Client: An aspartate sits amid the helical face I'm asking about, with acidic neighbors on one side and hydrophobic ones on the other. The target is the ATP-cone domain of the transcriptional repressor NrdR from Desulfatibacillum aliphaticivorans.

Target sequence: LVIIKKDGRREVFNGEKVRAGMLRACEKRNISVHVIDEFIEQLERDLRETGEKEVPSHQVGEAIMNKLHELDDVAYVRFASVYREFKHVND

Starting nanobody: EVQLVESGGGLVQAGGSLGLSCSASGLRVSAYRMGWYRQAPGKQREFVARIGIFGTTNYADTVKGRFTISRDNAKNTVYLQMNSLKPEDTAVYYCSSEISRTNTYWGQGTLVTVSS

Here is the predicted structure of the unmutated complex.
């Protein structure tokens, strides 16, 4: 499964990288690791079900943001702030 | 808690169109796999359409090209637009939200009757 970056670069989808970022955002919050692991599994399932081998990276980022927003406002802001600060890749 | 409420069902003639809505409360529709299933009398519930957590759609072969699932995050609502309806589309239509791999929430259903 391949992620297409905004600049056209291709990167293999890395569930562990997503997991690490989400865990960092949820640090010291009352959010079970199992909830994050289940989301990663769901995300991978949905990506495979598209039938496409390549997915735009912004769609993956939006899914993560939507999930964090559902789980915890503080975790959401932490993730969004770091993400925006680095690149302003939202578009 | 979580509540899914379908609306828009009714009686329509074959060849007609009908739009269904699923209003959600207690969850954000953008964060879950959302879907539509249907159950005709005496038959098992069957998959109709799904919209995934990053927005991709999937359809049963029997409705592909005629039905469209969509999501409006601001209204927290999922839609099913049904065109070119056939009598075999007659069923109770259920909105679904996959909360986890083993836990799916269902609405109460809305009846769609397609007459010939």
């Amino acid at each position: 499964l391949v992620i297409i970056k905004k600049d056209g670069r291709r990167e293999v989808f890395n569930g562990e990288k997503v997991r690490a970022g989400m865990l960092r955002a949820c640090e010291k919050r009352n959010i079970s690791v199992h909830v994050i692991d289940e989301f990663i599994e769901q995300l991978e399932r949905d990506l495979r079900e598209t039938g496409e081998k390549e997915v735009p990276s912004h769609q993956v980022g939006e899914a993560i943001m939507n999930k964090l927003h559902e789980l915890d406002d503080v975790a959401y802001v932490r993730f969004a702030s770091v993400y925006r600060e680095f690149k302003h890749v939202n578009d | 808690e979580v509540q899914l409420v379908e609306s828009g069902g009714g009686l329509v003639q074959a060849g007609g169109s009908l739009g269904l809505s699923c209003s959600a409360s207690g969850l954000r529709v953008s964060a879950y796999r959302m879907g539509w299933y249907r159950q005709a009398p005496g038959k098992q519930r069957e998959f109709v359409a799904r919209i995934g957590i990053f927005g991709t759609t999937n359809y049963a072969d029997t409705v592909k090209g005629r039905f469209t699932i969509s999501r409006d995050n601001a209204k927290n609502t999922v839609y099913l637009q049904m065109n070119s309806l056939k009598p075999e589309d007659t069923a109770v239509y259920y909105c679904s939200s996959e909360i986890s791999r083993t836990n799916t929430y269902w609405g109460q259903g809305t009846l769609v009757t397609v007459s010939s």

Consultant: That is the target's Asp46, numbering sequentially along each chain. The structures are models, so every effect on binding is a prediction too. The nanobody's CDR1 lies against the target's Asn66 to Glu70, CDR2 covers the area around Asp46, and CDR3 reaches Glu41 and Arg45. All mutations are in the nanobody, and each variant is compared with the baseline, the best design so far.

Client: What happens with glutamate in place of Gly52 and valine in place of Ile99?

Consultant: Computed binding goes down, and the variant has no reliable pose. Gly52 in CDR2 only grazes the target's Asp46, as Ile99 in CDR3 does Gln42. Glutamate may be repelled by Asp46, though the two mutations can't be separated.

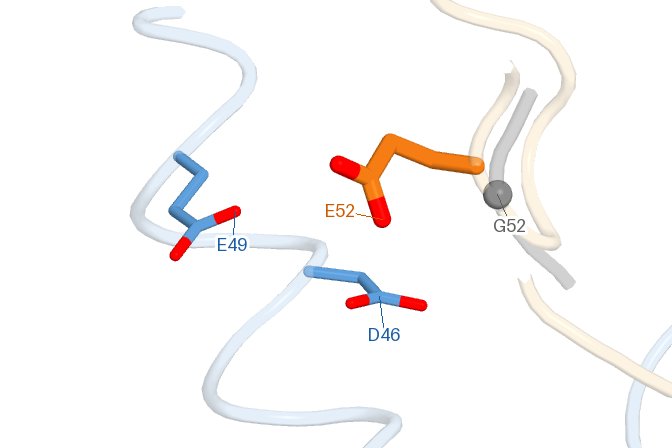
Glutamate in place of Gly52 near the target's Asp46 and Glu49, with the old side chain gray, the new one orange and target residues blue. Each close-up shows one of several predicted models, with close polar atoms joined by dashes; the text follows the consensus of the predictions, so the two can differ.

Client: And phenylalanine in place of Tyr32, with glutamate in place of Gly52?

Consultant: Computed binding goes down sharply, again with no trustworthy pose. Tyr32 in CDR1 hydrogen-bonds to the target's Glu70, and phenylalanine lacks the hydroxyl for that. This loss may compound the charge repulsion at 52.

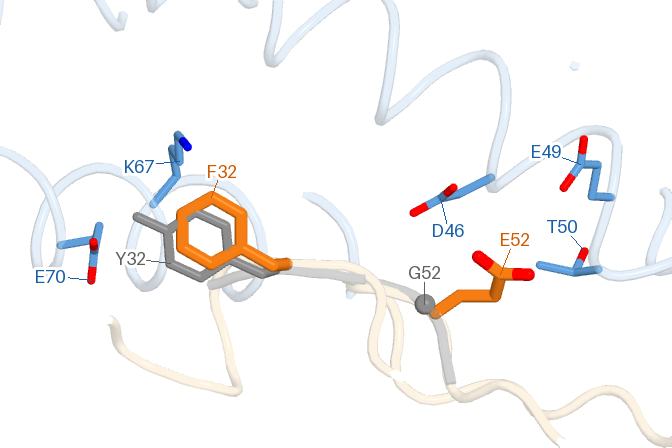
Phenylalanine in place of Tyr32 and glutamate in place of Gly52, with the target's Asp46, Glu49 and Glu70.

Client: How about aspartate in place of Gly26, valine in place of Arg33, and tyrosine in place of both Gly52 and Ile53?

Consultant: Computed binding holds steady. Position 26 stays peripheral. Valine gives up Arg33's salt bridges to the target's Asp46 and Glu49, while Tyr52 settles against Asp46. Tyr53 still covers the target's Phe39, Gln42 and Leu43 but loses the backbone hydrogen bond to Asp46, and the nanobody's Phe54 leaves Thr50. Gains and losses may cancel.

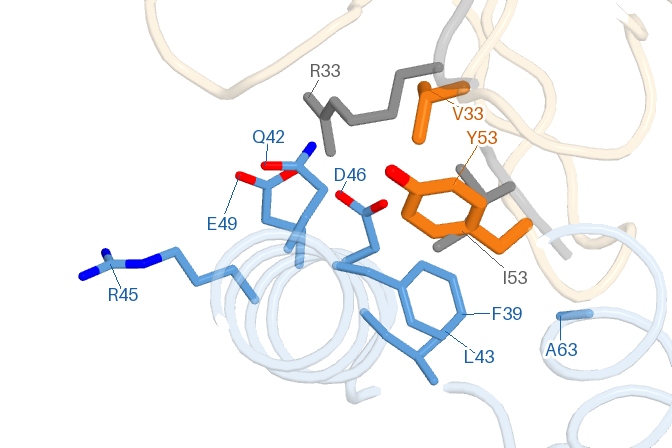
Tyrosine in place of Ile53 and valine in place of Arg33, with the target's Phe39, Leu43, Asp46 and Glu49.

Client: Suppose we put tryptophan in place of Arg33, arginine in place of Gly52 and Asn58, and glutamine in place of Glu98?

Consultant: Computed binding goes down steeply, leaving the pose uncertain. Asn58 hardly reaches the target, but the salt bridges from Arg33, and from Glu98 to the target's Arg45, depend on charges now removed. Two bulky newcomers might also crowd Asp46.

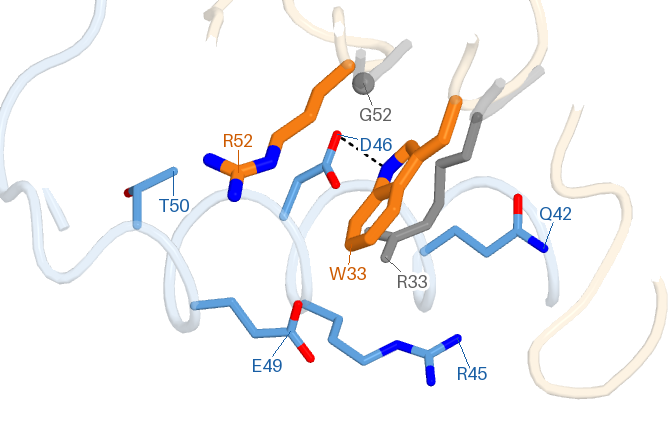
Tryptophan in place of Arg33 and arginine in place of Gly52, with the target's Arg45, Asp46 and Glu49.

Client: What of tyrosine in place of Leu27, asparagine in place of Arg33, leucine in place of Ile53 and lysine in place of Arg101?

Consultant: There is no real change in computed binding. Asn33 offers the target's Asp46 a hydrogen bond instead of a salt bridge, Leu53 covers the same hydrophobic patch, and Lys101 keeps the salt bridge to the target's Glu41. Tyr27 stays on the margin. Largely preserved roles probably explain the tie.

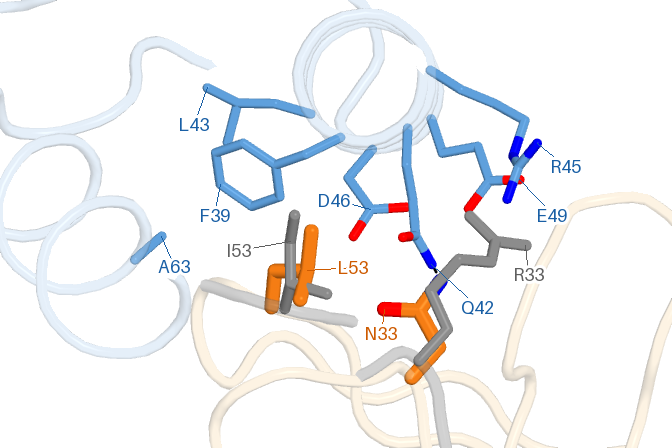
Leucine in place of Ile53 and asparagine in place of Arg33, with the target's Phe39, Leu43 and Asp46.

Client: And histidine in place of Arg28 with glycine in place of Ser100?

Consultant: Computed binding goes down, without a dependable pose. Arg28 in CDR1 hydrogen-bonds to the backbone of the target's His69 and forms a salt bridge with Glu70. Shorter, mostly neutral histidine may manage neither, though glycine could also loosen CDR3.

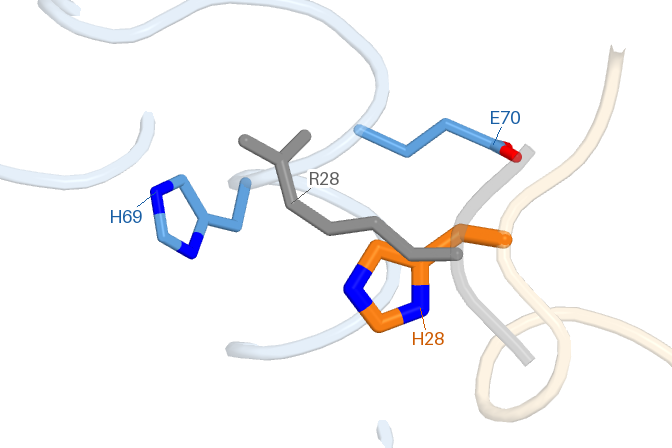
Histidine in place of Arg28, with the target's His69 and Glu70.

Client: What about aspartate in place of Thr56 alone?

Consultant: It leaves computed binding about level. Like threonine, Asp56 rests on the target's Thr50. It brings a like charge near Asp46, and the nanobody's Arg33 stops packing there, but this part of CDR2 seems to tolerate that.

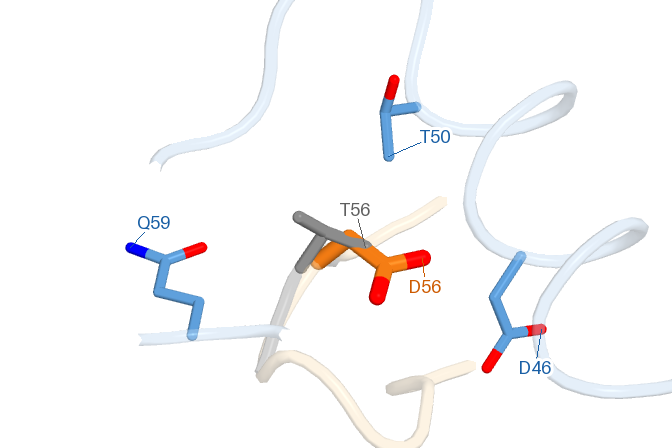
Aspartate in place of Thr56, with the target's Asp46, Thr50 and Gln59.

Client: How does it go with phenylalanine in place of Tyr32, glycine in place of Phe54, tryptophan in place of Glu98 and aspartate in place of Ile99?

Consultant: Computed binding goes down, and no pose is convincing. Glycine removes the ring that lies against the target's Asp46, Leu47, Thr50, Val55 and Gln59. The groups that bond to the target's Glu70 and Arg45 go too, so the cause could be shared.

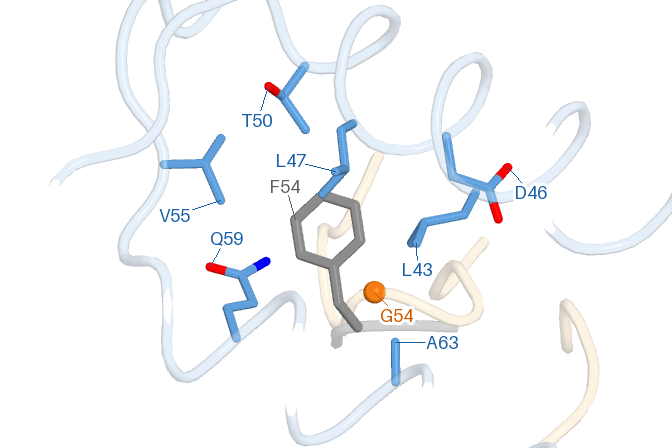
Glycine in place of Phe54, with the target's Leu47, Thr50, Val55 and Gln59.

Client: And just phenylalanine in place of Ser100?

Consultant: That is enough for computed binding to go down, with the pose unresolved. Ser100 merely brushes the target's Glu38 and Gln42, so lost contacts don't explain it. A large ring may fit poorly by those polar residues or disturb CDR3.

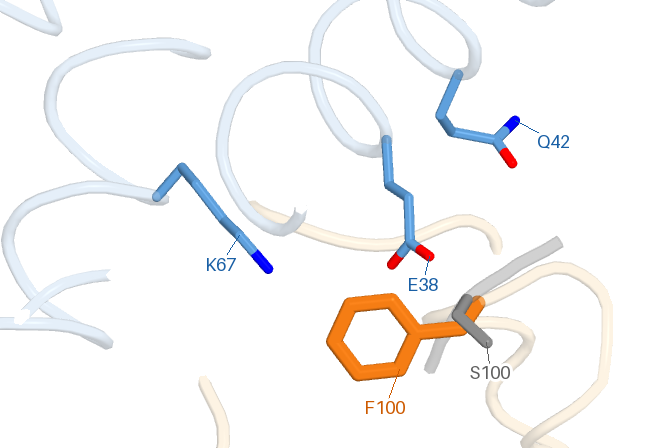
Phenylalanine in place of Ser100, with the target's Glu38, Gln42 and Lys67.

Client: What about phenylalanine in place of Leu27, serine in place of Arg33, tryptophan in place of Phe54 and valine in place of Thr56?

Consultant: Down goes computed binding, with no secure pose. Serine can't keep Arg33's salt bridges, but earlier variants manage without them. Tryptophan may be too large beside the target's Leu47 and Val55, though nothing isolates it.

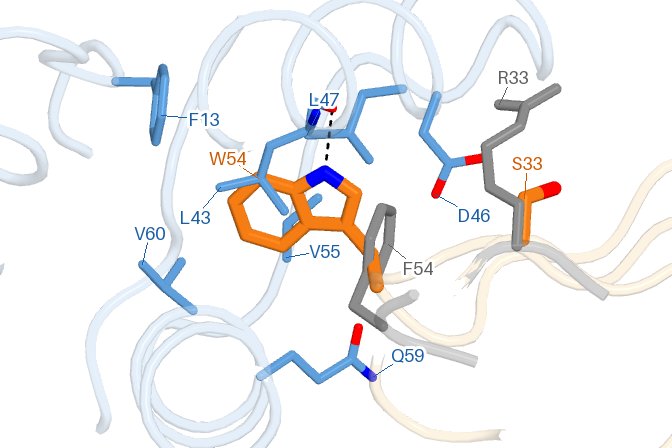
Tryptophan in place of Phe54 and serine in place of Arg33, with the target's Asp46, Leu47 and Val55.

Client: And asparagine in place of Gly26?

Consultant: Computed binding barely moves. Gly26 only skims the target's Glu70 and asparagine makes no lasting contact, so this position appears to lie outside the working interface.

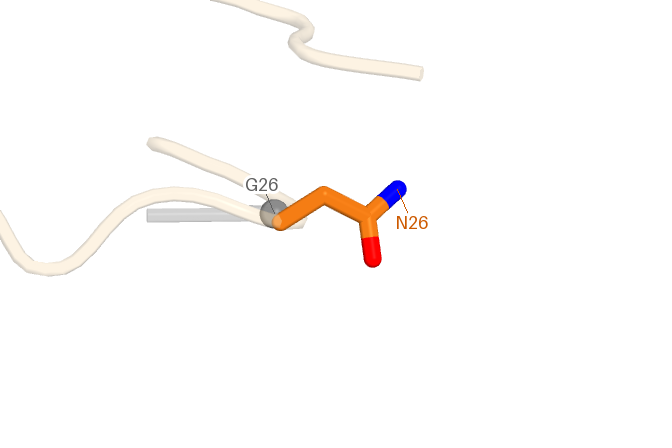
Asparagine in place of Gly26, with no target residue close enough to be drawn.

Client: How about histidine in place of Tyr32 and valine in place of Phe54?

Consultant: Computed binding goes up, and this becomes the baseline. His32 keeps the hydrogen bond and packing with the target's Glu70, although the nanobody's Arg28 loses its salt bridge there. Val54 covers less than the ring did, but touches the target's Leu47 and makes a backbone hydrogen bond to Asp46. A compact side chain may seat CDR2 better, though either mutation could be responsible.

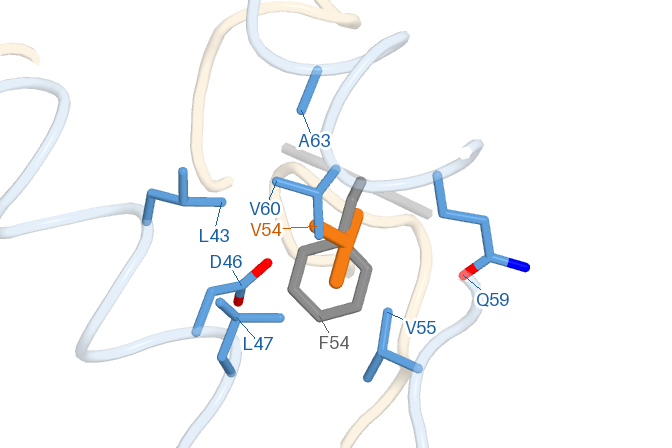
Valine in place of Phe54, with the target's Asp46, Leu47, Val55 and Gln59.

Client: From there, what about methionine in place of Leu27, tyrosine in place of Ala31, aspartate in place of Glu98 and asparagine in place of Ser100?

Consultant: Computed binding goes down a long way, and the pose is unreliable. Ala31 tucks against the target's Lys67 and Glu70, where tyrosine may not fit. The shorter Asp98 might also fall short of the target's Arg45.

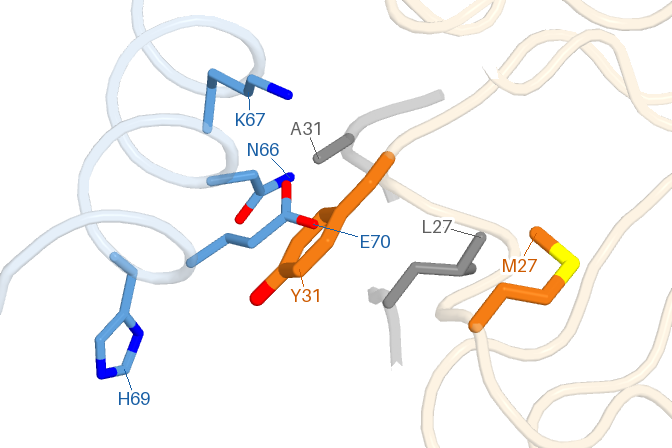
Tyrosine in place of Ala31 and methionine in place of Leu27, with the target's Asn66, Lys67 and Glu70.

Client: And phenylalanine in place of both Ser30 and His32?

Consultant: The pair makes computed binding go down. Phe30 lies on the target's Asn66 as serine does, while Phe32 still touches Glu70 but cannot hydrogen-bond to it. That missing bond is a plausible cause, since every variant with Phe32 fares worse, although it never appears alone.

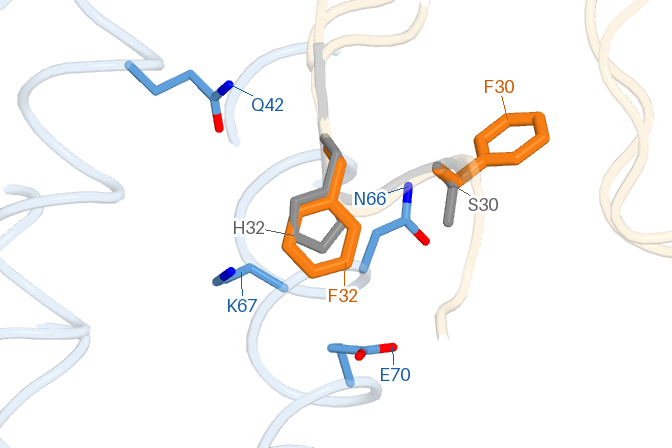
Phenylalanine in place of His32 and Ser30, with the target's Asn66, Lys67 and Glu70.

Client: What follows from aspartate in place of Arg28, lysine in place of Arg33, threonine in place of Ile53 and isoleucine in place of Glu98?

Consultant: Computed binding goes down heavily, with no credible pose. Asp28 would bring negative charge toward the target's Glu70, threonine offers Phe39 and Leu43 less hydrophobic surface, and isoleucine can't pair with Arg45. Any of these could contribute.

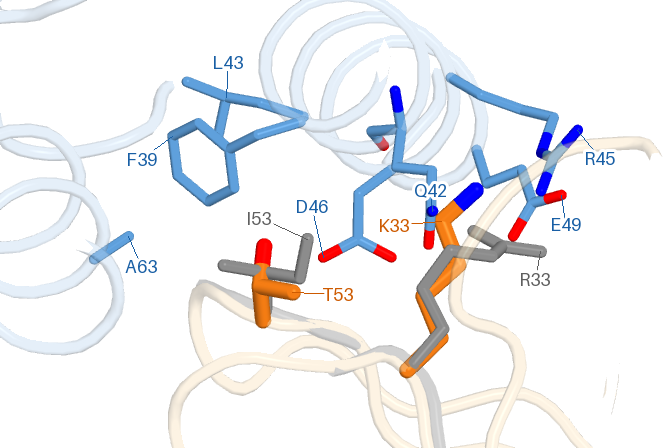
Threonine in place of Ile53 and lysine in place of Arg33, laid onto the baseline's pose, with the target's Phe39, Leu43, Asp46 and Glu49.

Client: And glycine in place of Ala31 with phenylalanine in place of Ile53?

Consultant: Here computed binding goes down. Gly31 makes a backbone hydrogen bond to the target's Lys67 but loses alanine's packing on Lys67 and Glu70. Phe53 keeps most of isoleucine's contacts, exchanging the target's Ala63 for Asp46. Losing the methyl at 31 may matter, but so may the ring's shape.

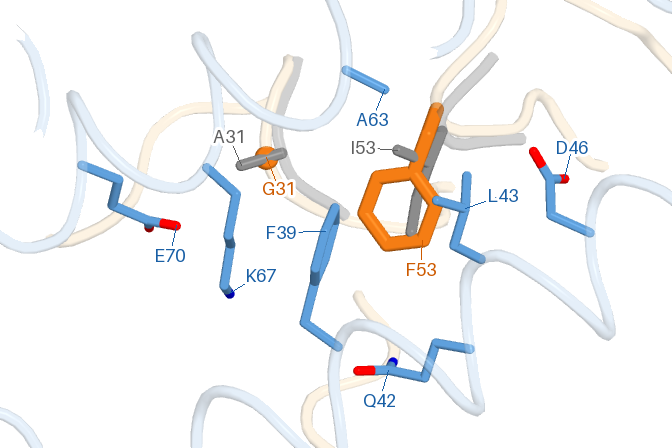
Phenylalanine in place of Ile53 and glycine in place of Ala31, with the target's Phe39, Leu43, Lys67 and Glu70.

Client: What does phenylalanine in place of Gly52 do?

Consultant: With this single mutation computed binding goes up, so it joins the baseline. The ring lies across the target's Asp46, Glu49 and Thr50, which glycine left largely uncovered. The nanobody's Ile53 gains packing on Asp46, and Arg101 on Arg45. That added surface apparently outweighs losing the salt bridge from the nanobody's Arg50 to Glu49.

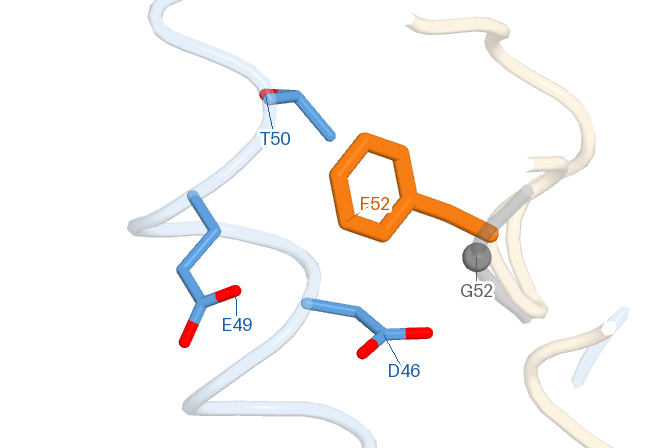
Phenylalanine in place of Gly52, with the target's Asp46, Glu49 and Thr50.

Client: And alanine in place of Arg33 with asparagine in place of Phe52?

Consultant: Computed binding is essentially unchanged, so the baseline stays. Ala33 loses touch with the target, but Asn52 hydrogen-bonds to its Glu49 and the backbone of Asp46. The nanobody's Arg50 regains its salt bridge while Glu98 loses its own. Polar bonds seem able to stand in for the ring.

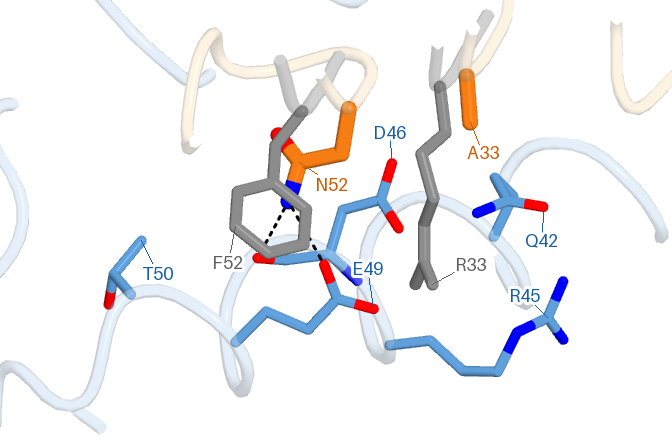
Asparagine in place of Phe52 and alanine in place of Arg33, with the target's Arg45, Asp46 and Glu49.

Client: What about asparagine in place of Leu27, alanine in place of Ser30, isoleucine in place of Thr56 and arginine in place of Ile99?

Consultant: Computed binding goes up, and all four carry forward. Ile56 packs against the target's Thr50, Glu52 and Val55, where threonine now makes only glancing contact. Arg99 adds a backbone hydrogen bond to the target's Gln42. Asn27 stays peripheral and Ala30 still rests on Asn66, so positions 56 and 99 are the likelier contributors.

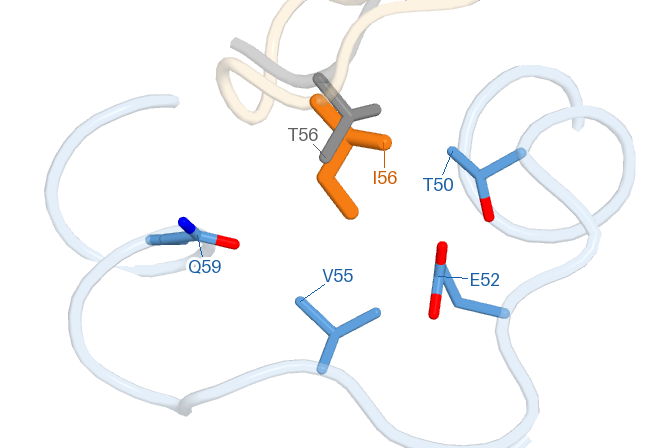
Isoleucine in place of Thr56, with the target's Thr50, Glu52, Val55 and Gln59.

Client: Which design comes out best overall?

Consultant: That last variant, with a confidently modeled interface and computed binding far above the start. It carries Asn27, Ala30, His32, Phe52, Val54, Ile56 and Arg99.

Final sequence: EVQLVESGGGLVQAGGSLGLSCSASGNRVAAHRMGWYRQAPGKQREFVARIFIVGITNYADTVKGRFTISRDNAKNTVYLQMNSLKPEDTAVYYCSSERSRTNTYWGQGTLVTVSS

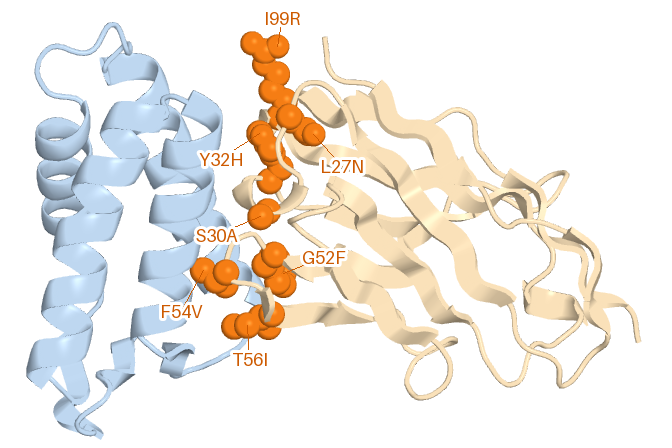
The final complex, with the target pale blue, the nanobody pale orange and side chains that differ from the start as orange spheres.

Client: So what does this target want from a binder?

Consultant: The predictions favor a CDR2 that packs closely around the target's Asp46: phenylalanine at 52, or possibly hydrogen-bonding asparagine, an aliphatic residue at 53 against Phe39 and Leu43, compact valine at 54 by Leu47, and isoleucine at 56 reaching Val55.

In CDR1 they favor arginine at 28, alanine at 31 and a hydrogen-bond donor at 32, all meeting the target's Glu70. In CDR3, the best design pairs Glu98 with the target's Arg45 and a positive charge at 101 with Glu41. Arg33 looks replaceable in some combinations.

They disfavor phenylalanine at 100 and, on evidence from combined mutations only, a charge at 52, phenylalanine at 32, glycine or tryptophan at 54, and replacing Arg28, Ala31 or Glu98.